Student: What surface does this minibinder cover on its target, a protein containing an RNA polymerase sigma factor 70 region 4 type 2 domain?

Target: MPLDKKRLKRYRGNKSRLKRIDQKITELCSREVEVVSGKVVGSSEDFPYIEVRTSVQMYDPEENDNLNKQIRRKEAERLALWKEVHEVEEYIENIPDPEIKEIFELSFVEGKKQQEIAEQLHIDRSYVSKKINSYLKDSHFSQK

Starting binder: MSPRIIKRIEEEIEEEKIQIRQLAKQLKQVRDEGSREGQRIKRQLNFAFRQLIQLMALLKEYEQ

Tutor: A mostly helical one. The binder's first helix lies by target W82, H86 and the acidic E87, E89, E90 and E93. Its second runs from target E32 and Y59, past I25, C29 and E75, to K83. All structures and outcomes here are computed rather than measured, and may be mistaken.

Student: Each step changes the binder, starting from the best design so far. What about E12Y with Q44I?

Tutor: Predicted binding is weaker. Binder E12 hydrogen-bonds to and rests against target W82, while Q44 only grazes target C29. The variant has no reliable pose, so losing that hydrogen bond is just one possible cause.

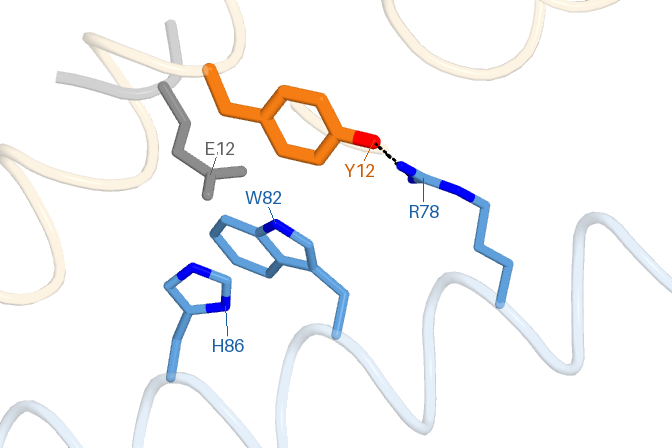
E12Y near target R78, W82 and H86, with the old side chain gray, the new one orange and target residues blue. These views use one predicted model apiece and draw its polar contacts as dashes; the discussion ignores those that don't recur across predictions.

Student: And I5G with K42Y?

Tutor: The pair is computed to be unfavorable. Binder I5 nestles among target W82, H86, E87 and E90, whereas K42 hardly reaches target Y59. Glycine would leave that space empty, but the variant's placement is too uncertain to confirm this explanation.

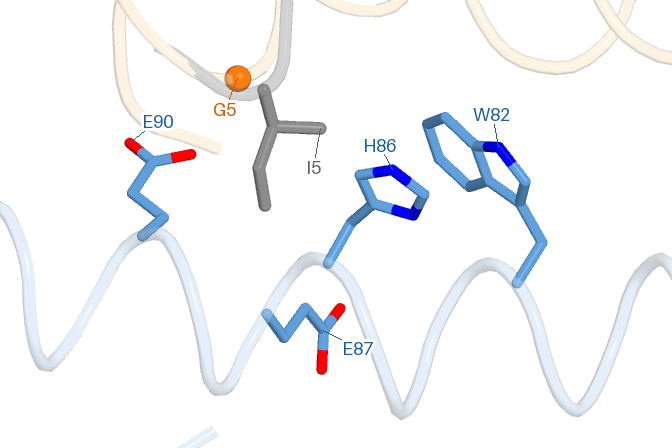
I5G, overlaid on the earlier design's pose, near target W82, H86, E87 and E90.

Student: What do S2N and F49K do?

Tutor: Predicted binding is much stronger, and both carry forward. Binder position 2, in the opening loop, brushes target E90 before and after. Position 49, in the second helix, gives up its packing on target F47, and the lysine finds no lasting partner. Binder R50 now lies against target R72, but the contacts don't explain so large a gain.

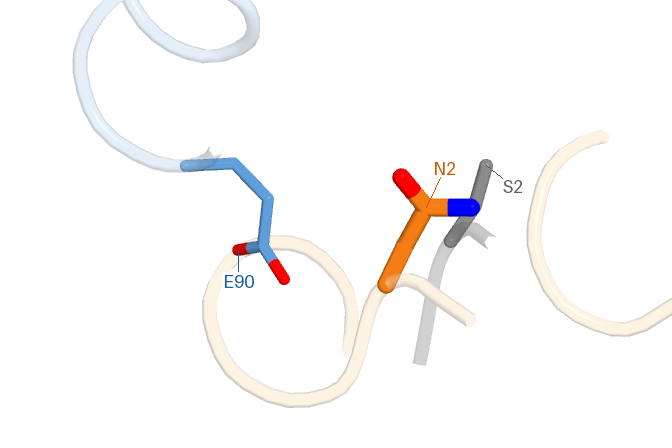
S2N beside target E90.

Student: How about P3R with Q54H?

Tutor: They are predicted to be neutral and aren't kept. Binder R3 makes a backbone hydrogen bond to target E90, which proline, lacking an amide hydrogen, cannot donate. Meanwhile binder position 54 loses its faint touch on target E75.

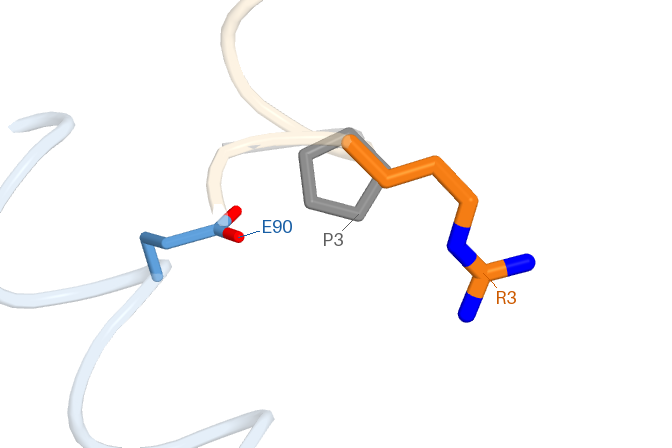
P3R beside target E90.

Student: N2K and Q51E?

Tutor: Together they are predicted to be deleterious. Binder E51 forms a salt bridge with target R78, which the glutamine only skimmed, while K2 loses the light contact with target E90. A new charge pair doesn't guarantee a gain.

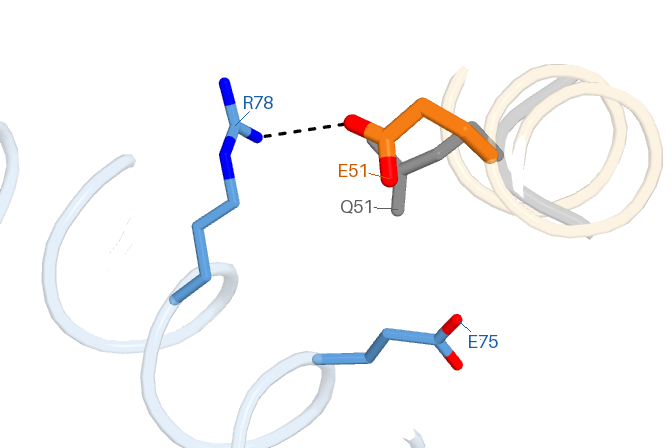
Q51E near target E75 and R78.

Student: What happens with I5M and L58I?

Tutor: Predicted binding is far weaker. Binder I5 and L58 both press on target W82, with L58 also covering target L79 and K83, and the variant cannot be placed with confidence. Both swaps stay hydrophobic, so shape may matter at one or both positions.

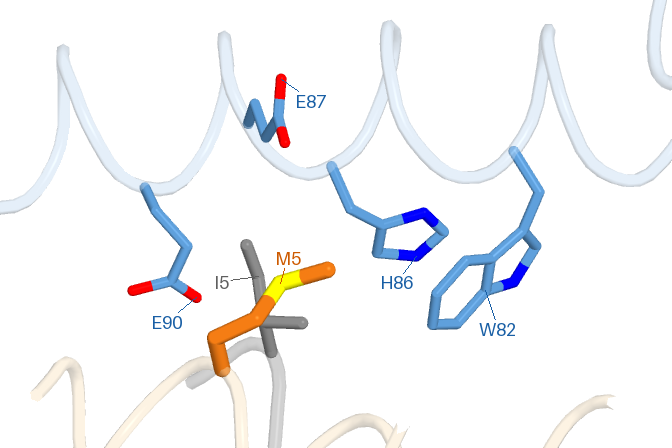
I5M among target W82, H86, E87 and E90.

Student: And R8K with R50P?

Tutor: That step is computed to be unfavorable. Binder K8 keeps target W82 and adds H86. Binder P50 still touches target E75 but loses arginine's salt bridge to it, and binder F47 and L58 slip off target C29 and L79. Proline may disturb the second helix, though the pairing leaves that open.

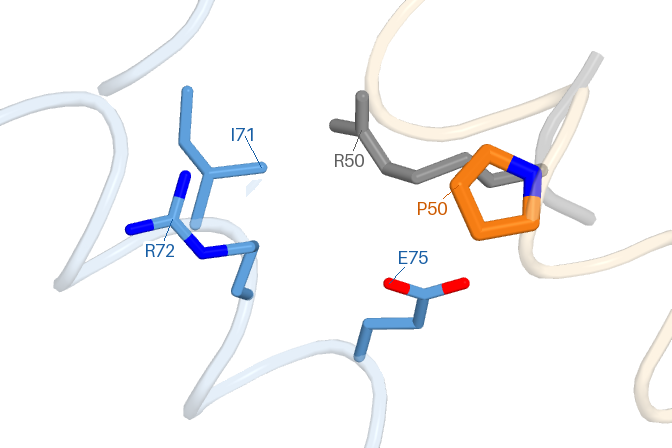
R50P near target I71, R72 and E75.

Student: What about binder F47Y alone?

Tutor: It is predicted to be beneficial and joins the best design so far. Either ring packs on target I25, C29 and E75. The added hydroxyl may suit this partly polar patch, although no new hydrogen bond appears to account for the gain.

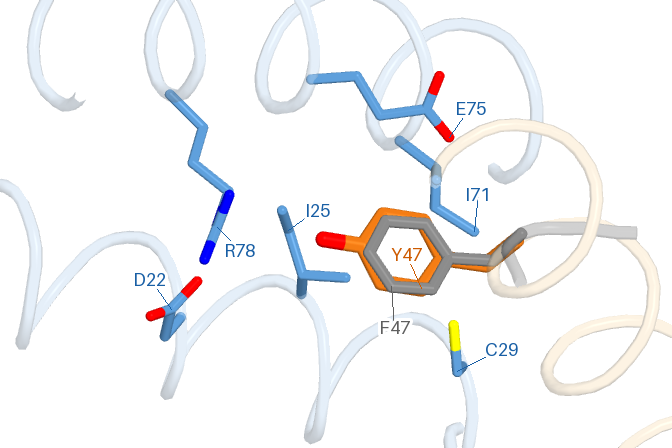
F47Y among target D22, I25, C29, I71, E75 and R78.

Student: R43L with R50F?

Tutor: These are computed to be highly unfavorable. Binder R43 hydrogen-bonds to the backbone of target C29 and R31 and lies along L67, while binder R50 pairs with target E75. Neither hydrophobic replacement can supply those polar interactions. That may explain the loss, but no dependable pose emerges.

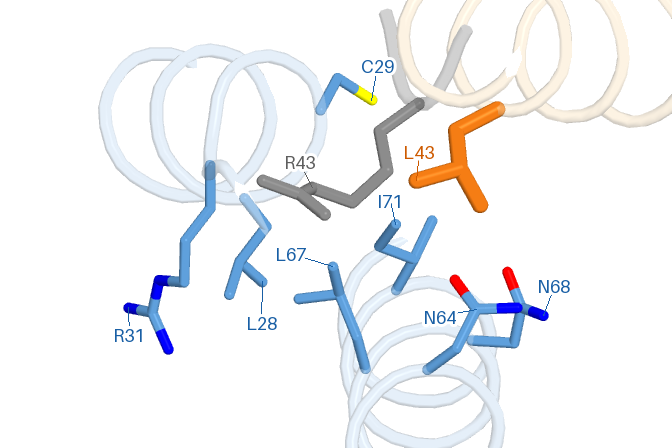
R43L near target C29, R31, N64, L67 and I71.

Student: What does P3R do alongside R4L?

Tutor: Predicted binding is stronger, and both are kept. Binder R3 again makes its backbone bond to target E90. Binder L4 gives up a salt bridge to target E93, yet retains the backbone bond to E90 and packs on both glutamates, presumably along their carbon stems. Binder M1 gains a backbone bond to target N94. P3R was neutral with a different partner, which hints at a role for leucine without isolating it.

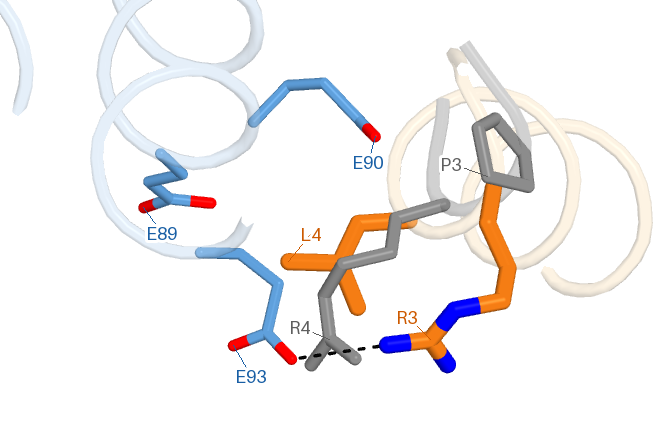
R4L and P3R near target E89, E90 and E93.

Student: And M1S with Q22K?

Tutor: Predicted binding is essentially unchanged, so neither is adopted. Binder S1 keeps the backbone bond to target N94, and binder position 22, in the first helix, has no consistent target contact either way.

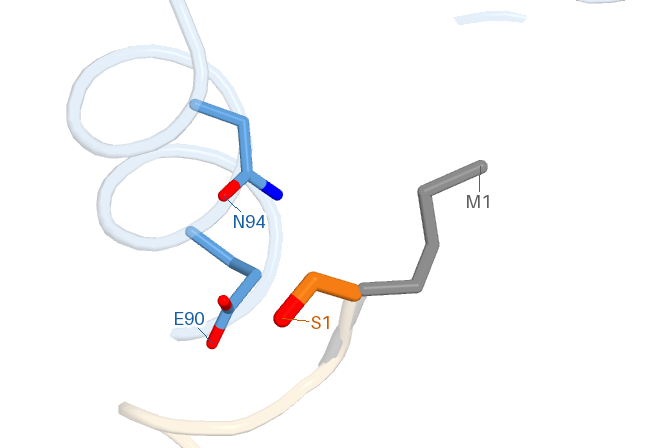
M1S near target E90 and N94.

Student: What about M1S by itself?

Tutor: It is predicted to be neutral too, and M1 stays. The serine adds another hydrogen bond to target N94, but at an exposed chain end, competition from water may leave that worth little.

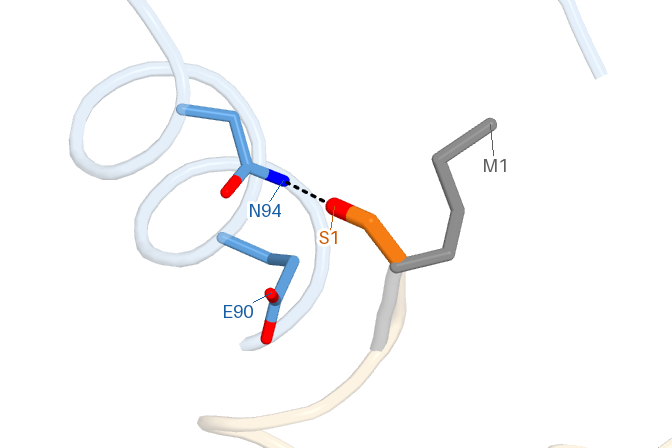
M1S alone, near target E90 and N94.

Student: E12R with L58Q?

Tutor: The combination is predicted to be severely deleterious. Binder R12 loses glutamate's hold on target W82 and puts a positive charge near target R78. Binder Q58 still touches W82 but leaves target L79 and K83. The binder shifts, and its N-terminal backbone bonds to target E90 and N94 disappear. Repulsion and poorer packing could both contribute.

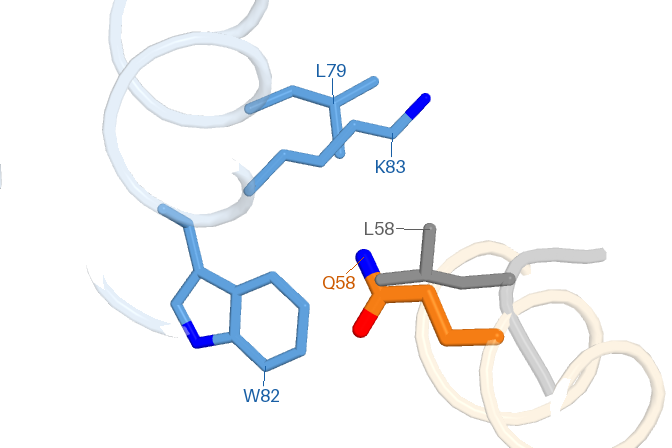
L58Q near target L79, W82 and K83.

Student: How does E61Q fare?

Tutor: It is computed to make little difference and isn't kept. Binder E61's salt bridge to target K83 dwindles to a glancing contact, suggesting that this charge pair near the binder's C-terminus contributes little.

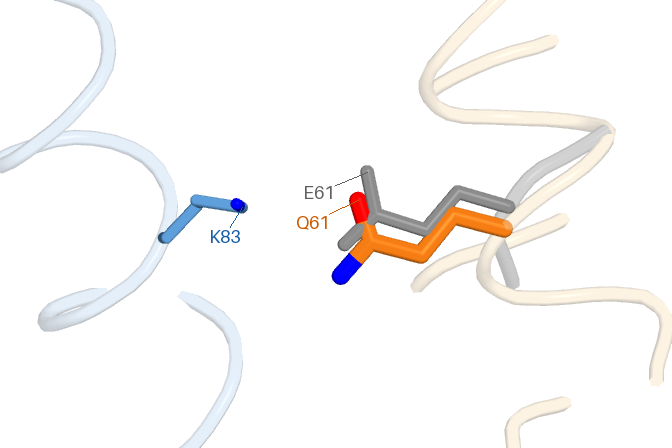
E61Q beside target K83.

Student: And N2R with R50Y?

Tutor: Predicted binding is weaker. Binder R2 has no stable partner, and Y50 packs on target R72 and E75 without the salt bridge. Binder R3 trades its backbone bond to target E90 for a salt bridge, while binder M1 and Q44 lose hydrogen bonds to target N94 and S30. Either swap could be responsible.

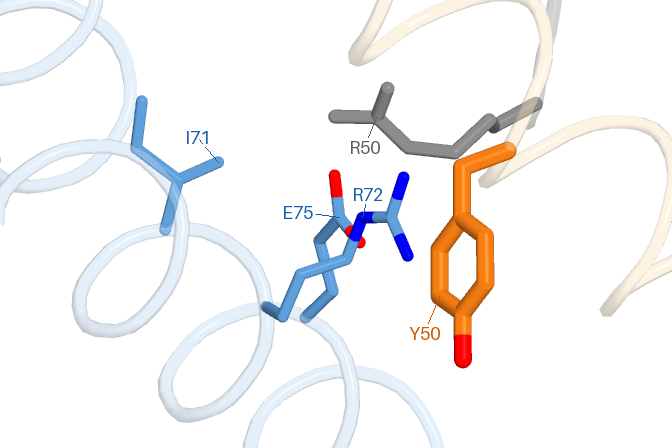
R50Y near target I71, R72 and E75.

Student: What about Q39E with R50H?

Tutor: This pair is predicted to be neutral and isn't carried forward. Binder position 39 rests on target Y59 as before. Binder H50 replaces the salt bridge to target E75 with a hydrogen bond and avoids placing arginine's charge beside target R72. So arginine seems dispensable here, perhaps provided some polar link to E75 survives.

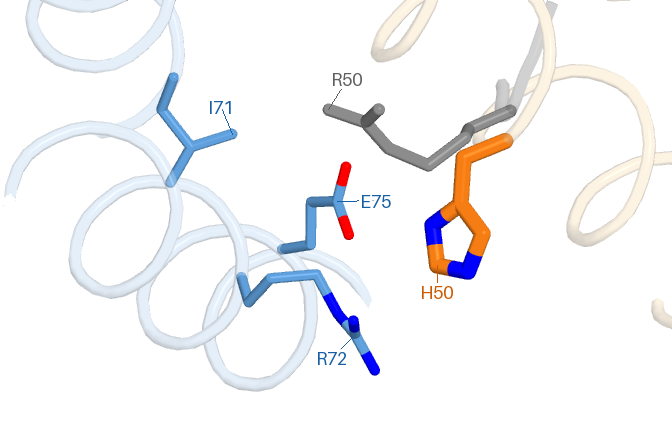
R50H near target I71, R72 and E75.

Student: Which design comes out best overall?

Tutor: The one carrying S2N, P3R, R4L, F47Y and F49K. Its predicted binding is much stronger than the starting design's, and its interface is modelled with confidence.

Final binder: MNRLIIKRIEEEIEEEKIQIRQLAKQLKQVRDEGSREGQRIKRQLNYAKRQLIQLMALLKEYEQ

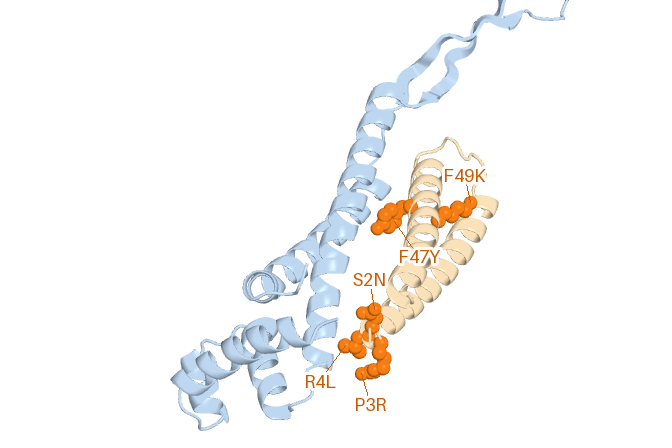
The final complex, with the target pale blue, the binder pale orange and side chains that differ from the start as orange spheres.

Student: So what does this target want from a binder?

Tutor: The predictions favor surrounding target W82 with binder I5 and L58 for hydrophobic packing and E12 for a hydrogen bond. Along the second helix, they favor R43 reaching the target backbone at C29 and R31, tyrosine at 47 over target I25 and C29, and a side chain at 50 that bonds to target E75. At the N-terminus, they favor R3 and L4, with backbone bonds to target E90. N2 and K49 are favored together, for unclear reasons, while binder positions 1 and 61 look tolerant.

The predictions argue against shrinking or reshaping binder I5 and L58, putting a positive charge at 2 or 12, making R43 hydrophobic, or using proline, phenylalanine or tyrosine at 50. Those warnings all come from paired swaps, so each is tentative on its own.